# Side-chain edits in a minibinder for an ABC transporter protein

The target was an ABC transporter ATP-binding protein from Leptospirillum, possibly a single domain of it.

Target sequence: MEGDPDSHPGMSRIVGLLKVLDQNGGEEDLYQLGVDLHLELGEELQLVRAAESLGFVLTPGSAIILTKIGRDLIGADINGRKKLFRERILTLPLFQLVAKWLEGEKEGLPADEVRQRIAEAFPGEDPHMSFLLLVNWGRYSELFGYRADREEIYLDRGD

Starting minibinder: GHIPEKNYEEIKKFYKDSVKELKELKFKYNDKLKKAIEKFFKGYPIFKKIVEQYPNDYAAQNLAADLKFLNSFVERIWEKYKEKRAEMKKKQ

Computed backbone of the complex, before any changes:
Amino acid sequence: MEGDPDSHPGMSRIVGLLKVLDQNGGEEDLYQLGVDLHLELGEELQLVRAAESLGFVLTPGSAIILTKIGRDLIGADINGRKKLFRERILTLPLFQLVAKWLEGEKEGLPADEVRQRIAEAFPGEDPHMSFLLLVNWGRYSELFGYRADREEIYLDRGD
Amino acid sequence: GHIPEKNYEEIKKFYKDSVKELKELKFKYNDKLKKAIEKFFKGYPIFKKIVEQYPNDYAAQNLAADLKFLNSFVERIWEKYKEKRAEMKKKQ
């Protein structure tokens, strides 16, 4: 089974989750959150896991709790959100390693080469899904850029 | 070290099969849902023990987080199942 291209939520969905959680007082039952957001089980699992991996929520037992970092994200303006999100994704090993690979590559790297290096560094991960995540979150945060016509990922020097 | 690939694939399959089965039952609160929950509760502690042996393995720890989240939902679904069964007995 190949990875599902919808398995990684976009940042706007993560912000939406955090805003609902904040509106509910910053803590809620995981089951009830799924009801409130009209999410199926698989969708909610992916969304909550992404938010926790970035430090925006904690999930003790069956509860979900908004962290200070999560409050900071939803309280920031658009540029502040991009900066904070960039800082948080750079705490993830996938983003750290790819950023390191791109440091010496003025023109970026071909997508196929990045996927192959991911497969070697993270056996067990789906490199196609990991690459989609790099592009999705990297573009939003202005950490990475992607040239679709050349299929190349590169560091975004503008920031 | 790293989790052996065979163990990783078995646990990932367990996770994916569990999500699919529970999603298809859509809270019908019948014997099929009960059996799916019991099957998950039988497998979860075994696989949890395995992934915990690899605390420095990124893939194993991602899989551990997936299992942990799913277990939280299954426990909640189980509580809902028990509540629904009690309501059915009161109506009889």

All structures and binding changes here were computed by a structure prediction model that rated each variant's interface; none was measured.

## Around target D29 and Y31

The first candidate carried the binder edits Y29M/R76H. Binder Y29, in a loop, only grazed target Y31, while R76, on helix 3, lay against target D29 and Y31 and formed a salt bridge with the aspartate. Predicted binding was sharply reduced, so the starting design remained the current lead. The variant could not be placed reliably on the target, leaving its contacts unknown.

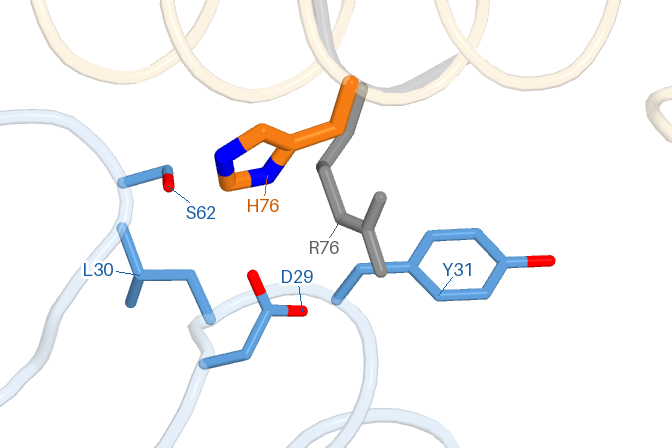
R76H overlaid on the earlier design's pose, with the old side chain gray, the new one orange, and target D29, L30, Y31 and S62 blue. Only one of the repeated predictions is pictured each time, with dashes for its possible hydrogen bonds; only those that persist from model to model count as bonds in the text.

R76H alone replaced the same salt-bridging arginine. It too scored below the current lead, though less severely, and gave no trustworthy pose. Histidine is shorter and usually uncharged, so it probably could not sustain the pairing with target D29. The steeper fall of the double edit suggested that Y29M had added harm of its own.

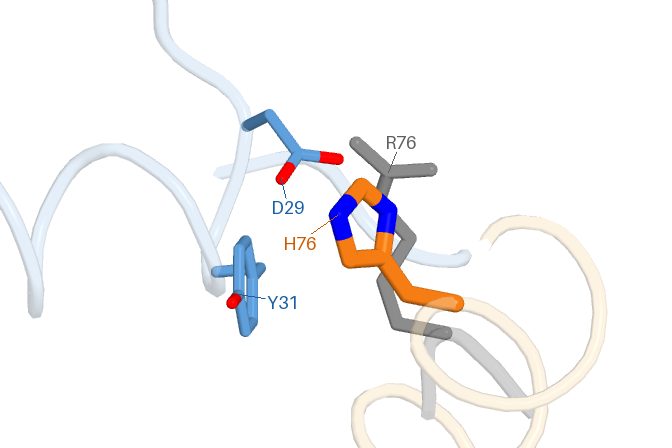
R76H beside target D29 and Y31.

## The surface near target L41 and L45

V19S changed a helix 1 valine that rested on target L45. The edit was predicted to impair binding severely and was dropped. No dependable pose emerged, but a small polar serine would plausibly cover a leucine poorly and be costly to bury.

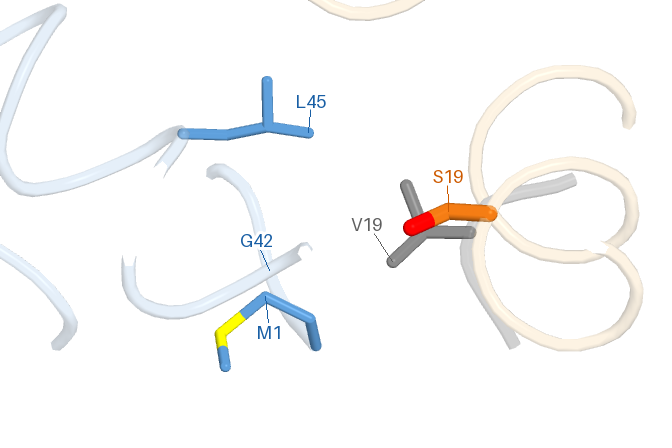
V19S with target M1, G42 and L45.

On helix 3, F73I replaced a ring that touched target L30, L41, E44 and L45. Predicted binding was essentially unchanged, and the current lead stood. Isoleucine reached only L41 and L45, while binder V19 gained contact with target L41. Covering those leucines may have been enough.

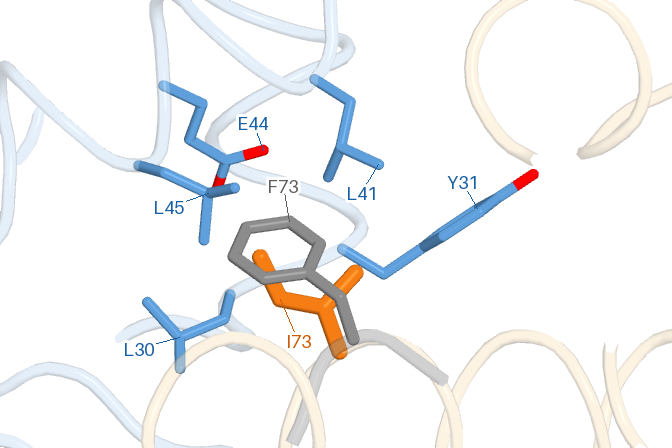
F73I among target L30, Y31, L41, E44 and L45.

K23N exchanged a helix 1 lysine that lay against target E40 and formed a salt bridge with it. This candidate scored above the current lead and took its place. Asparagine still touched E40, and also contacted target L41 and hydrogen-bonded to its backbone. A short side chain gripping the backbone may be worth more than a flexible charge pair competing with water.

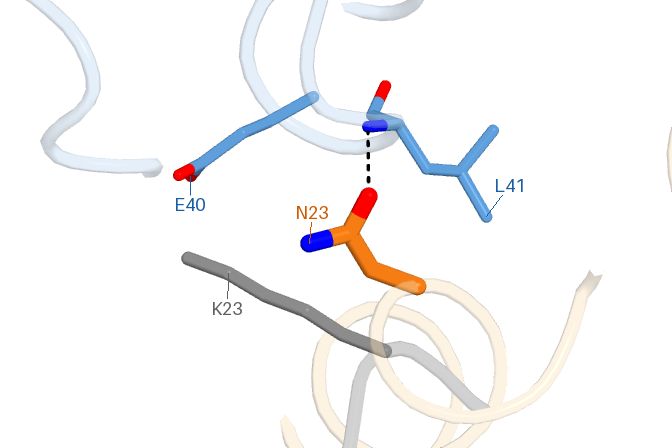
K23N next to target E40 and L41.

Also on helix 1, K16R altered a lysine paired with target D6. The edit was computed to be neutral and was not kept. Arginine settled against target D4 and P5 instead, suggesting that the salt bridge was dispensable or that these contacts made up for it.

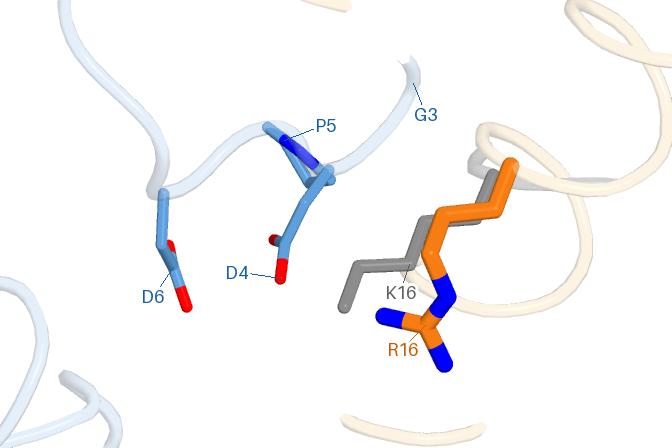
K16R alongside target G3, D4, P5 and D6.

Y15I replaced a helix 1 tyrosine that just brushed target L45. Predicted binding was improved, making this the current lead. Isoleucine made no lasting target contact, while binder F69 gained target E44 and lost target T59. These contacts did not explain the gain; a change in the binder's internal packing is one possibility.

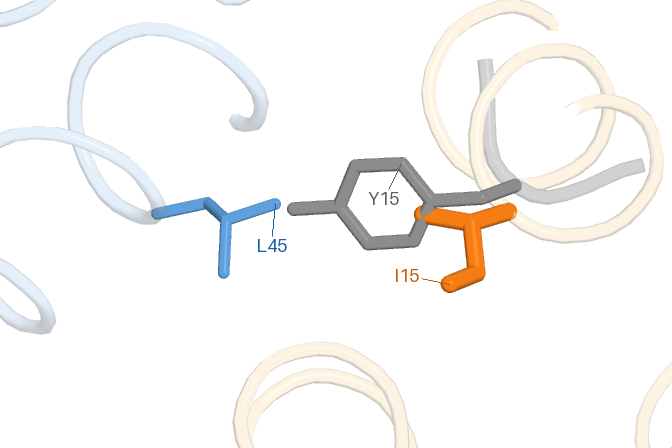
Y15I near target L45.

## Helix 3 against target V48, R49 and T59

F69I edited a helix 3 phenylalanine that now lay across target L30, E44, L45, V48 and R49. It scored level with the current lead and was set aside. Isoleucine kept the last three partners and traded the others for target E52 and T59, while binder N62 gained a hydrogen bond to target R49. The site apparently did not require an aromatic ring.

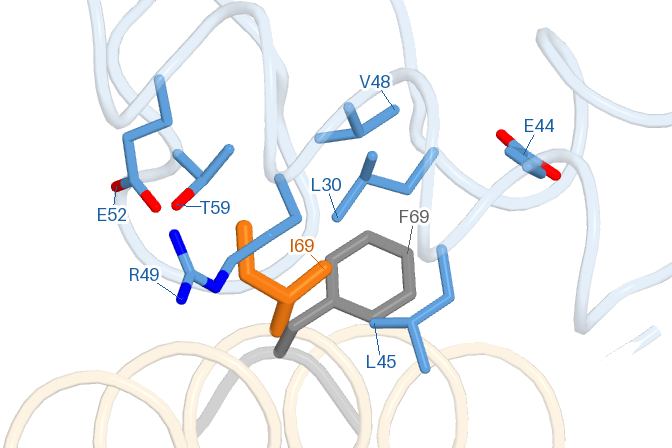
F69I with target L30, E44, L45, V48, R49, E52 and T59.

K68R/F69L changed that same phenylalanine together with the neighboring lysine, which had only marginal contact with target E52. The pair was predicted to boost binding and was carried forward. Arginine formed a salt bridge with E52 and hydrogen bonds to both the side chain and backbone of target T59. Leucine nestled against target L30, L45, V48, R49 and T59. Elsewhere, binder A59 met target G124 and E125, and binder N62 lost its hydrogen bond to E125. Arginine's broad charged tip can engage several partners while leucine preserves hydrophobic cover, but neither edit was tested alone.

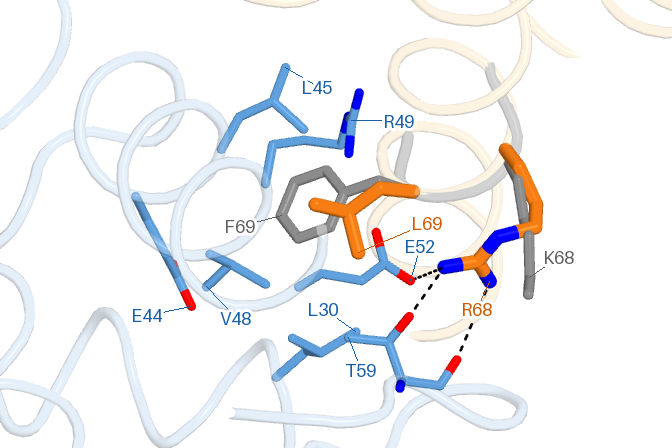
K68R/F69L facing target residues including L45, V48, R49, E52 and T59.

## The target loop from F122 to E125

Y58F removed the hydroxyl from a helix 3 tyrosine resting on target P93, F122 and E125. Predicted binding held steady, and the current lead was retained. Phenylalanine kept the same partners, so the hydroxyl probably contributed little.

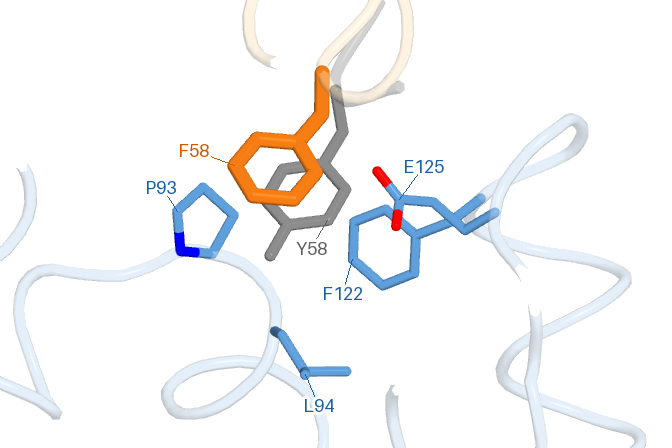
Y58F beside target P93, L94, F122 and E125.

F27M/A59K altered a loop phenylalanine touching target Y31 and V35, and the helix 3 alanine against target G124 and E125. The combination was computed to be unfavorable and was discarded. Methionine scarcely reached Y31, and lysine exchanged alanine's contacts for a hydrogen bond to the backbone of target P123. Binder H2 lost contact with P123, binder Y58 with E125, and binder Y29 lost a hydrogen bond to Y31. Looser packing at either site could have been responsible.

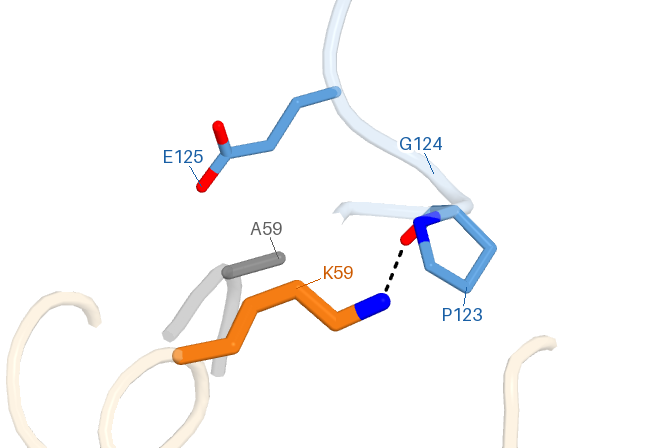
A59K with target P123, G124 and E125.

In Y58I/K80I, the tyrosine on target P93, F122 and E125 was replaced along with a helix 3 lysine lying on target Y31. The candidate scored about even with the current lead and was not adopted. Binder I58 held P93 and F122, and I80 held Y31. Binder N62 regained its bond to E125, while R76 parted from Y31. Nonpolar contact seemed sufficient at both positions, although opposing effects could have cancelled.

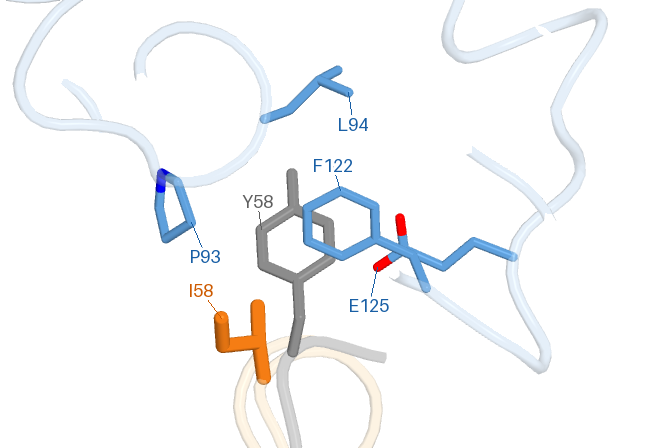
Y58I near target P93, L94, F122 and E125.

H2F swapped a loop histidine that leaned on target P123. It made no appreciable difference to predicted binding, so histidine stayed. Phenylalanine touched the same proline, and binder K12 gained a salt bridge to target D6. Either ring apparently served.

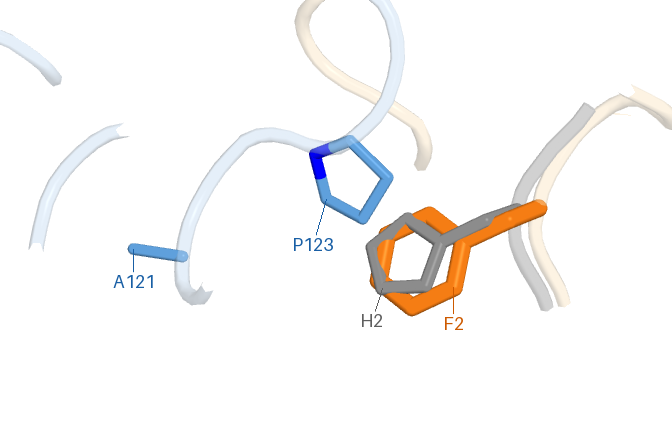
H2F beside target A121 and P123.

## Contacts around target Y31, R49 and G61

K26Y/D66Q replaced a helix 1 lysine that skimmed target Y31, L39, E40 and L41, and a helix 3 aspartate salt-bridged to target R49. Predicted binding was reduced, and neither edit was kept. Tyrosine lay on Y31, while glutamine touched target R49 and P5 and hydrogen-bonded to the proline's backbone. Binder K12 and I15 also reached P5. Losing the charge pair may have outweighed these additions, though the tyrosine could also have contributed.

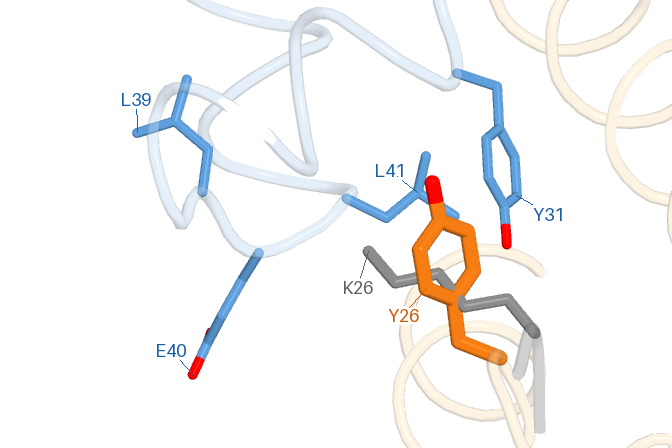
K26Y with target Y31, L39, E40 and L41.

S72N/K80I changed a helix 3 serine hydrogen-bonded to the backbone of target G61, plus the lysine on target Y31. This pair was computed to be favorable and became the current lead. Asparagine sat against G61 and bonded to the backbones of both target T59 and G61, while isoleucine maintained contact with Y31. Binder N62 again recovered its bond to target E125, and R76 left Y31. Since K80I had also appeared in a neutral pair, the added backbone bond was a plausible explanation, but S72N was never isolated.

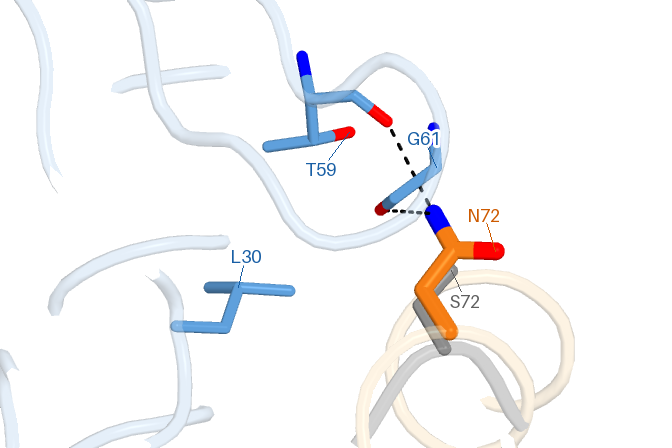
S72N next to target L30, T59 and G61.

V19Y/L69E edited the helix 1 valine, now against target L41, and the helix 3 leucine spanning target L30, L45, V48, R49 and T59. The candidate scored far below the current lead and was rejected. Its placement was too uncertain to read contacts from. Tyrosine may have crowded a small site, and glutamate may have put a charge against nonpolar surface; either or both could explain the loss.

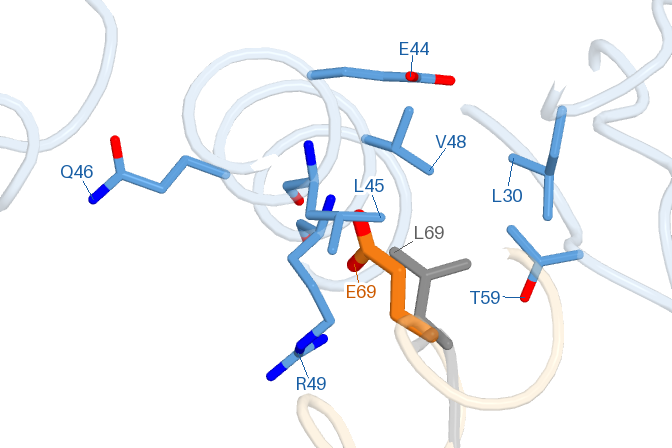
L69E overlaid on the earlier design's pose, with target residues including L30, L45, V48 and R49.

Y8R/Y29F replaced two binder tyrosines: Y8, on helix 1, touched target G124 and bonded to its backbone, while loop residue Y29 hydrogen-bonded to target Y31. Predicted binding was about the same, and the current lead stood. Both replacements touched their partners without those bonds, and the backbone of binder K26 gained a bond to Y31, perhaps compensating.

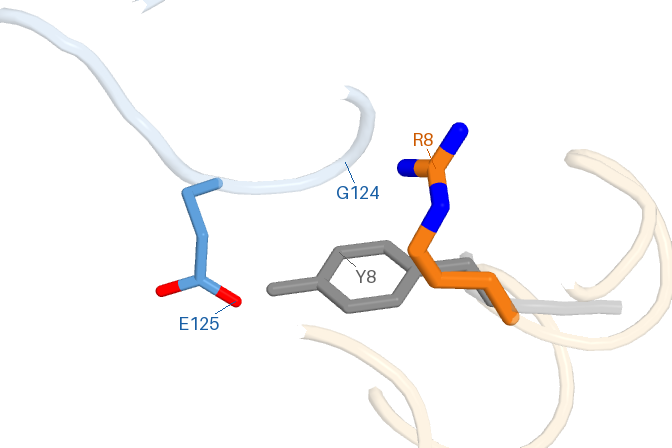
Y8R beside target G124 and E125.

A65D changed a helix 3 alanine in contact with target R49. It was predicted neither to improve nor to impair binding and was left out. Aspartate kept the contact and added a salt bridge, but binder R68 lost its bond to the backbone of target T59. With binder D66 already paired to R49, another acid may have had little to offer.

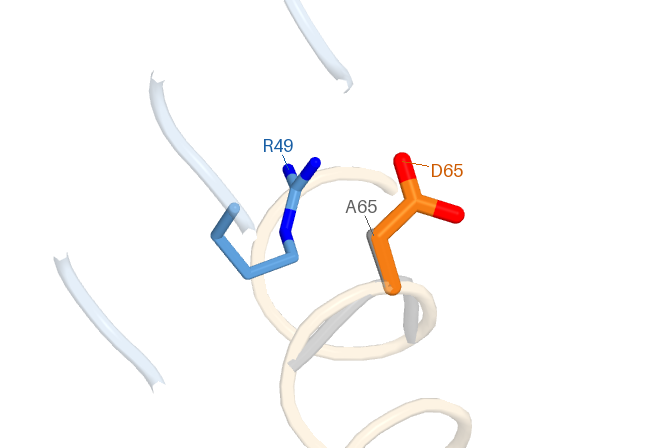
A65D facing target R49.

## The whole interface

The best design overall carried Y15I/K23N/K68R/F69L/S72N/K80I. Its predicted binding was greatly improved over the start, and its interface was modelled with confidence.

Final sequence: GHIPEKNYEEIKKFIKDSVKELNELKFKYNDKLKKAIEKFFKGYPIFKKIVEQYPNDYAAQNLAADLRLLNNFVERIWEIYKEKRAEMKKKQ

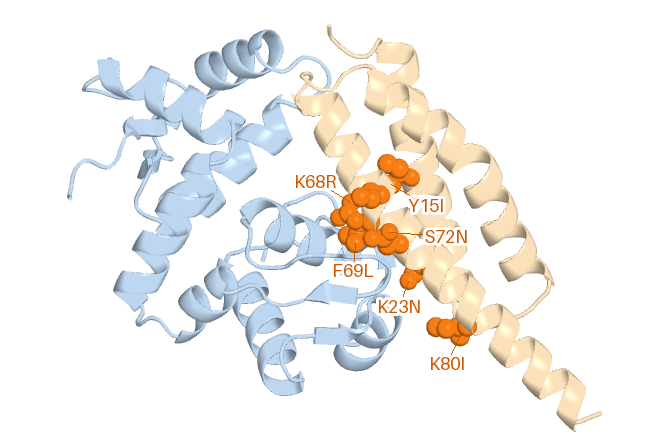
The final complex, with the target pale blue, the binder pale orange, and side chains that differ from the start as orange spheres.

The predictions favor hydrophobic cover over target L30, L41, L45 and V48, supplied by binder V19, L69, L70 and F73, with isoleucine tolerated at 69 or 73. Around that patch, they favor hydrogen bonds to the target backbone: from binder N23 and, as parts of paired edits, R68 and N72. They also favor keeping complementary charges, with binder R76 opposite target D29, D66 opposite target R49, and R68 opposite target E52.

Target Y31 is best served, among these variants, by binder rings at 27 and 29 and nonpolar contact from 77 and 80. The target's F122 to E125 loop accepts a hydrophobic residue at binder 58 beside a small alanine at 59. Away from direct contact, isoleucine is preferred to tyrosine at binder 15.

The predictions argue against serine at binder 19 and histidine at 76. On the less certain evidence of paired edits, they also discourage bulk at 19, charge at 59 or 69, methionine at 27 or 29, and tyrosine at 26 combined with a neutral residue at 66.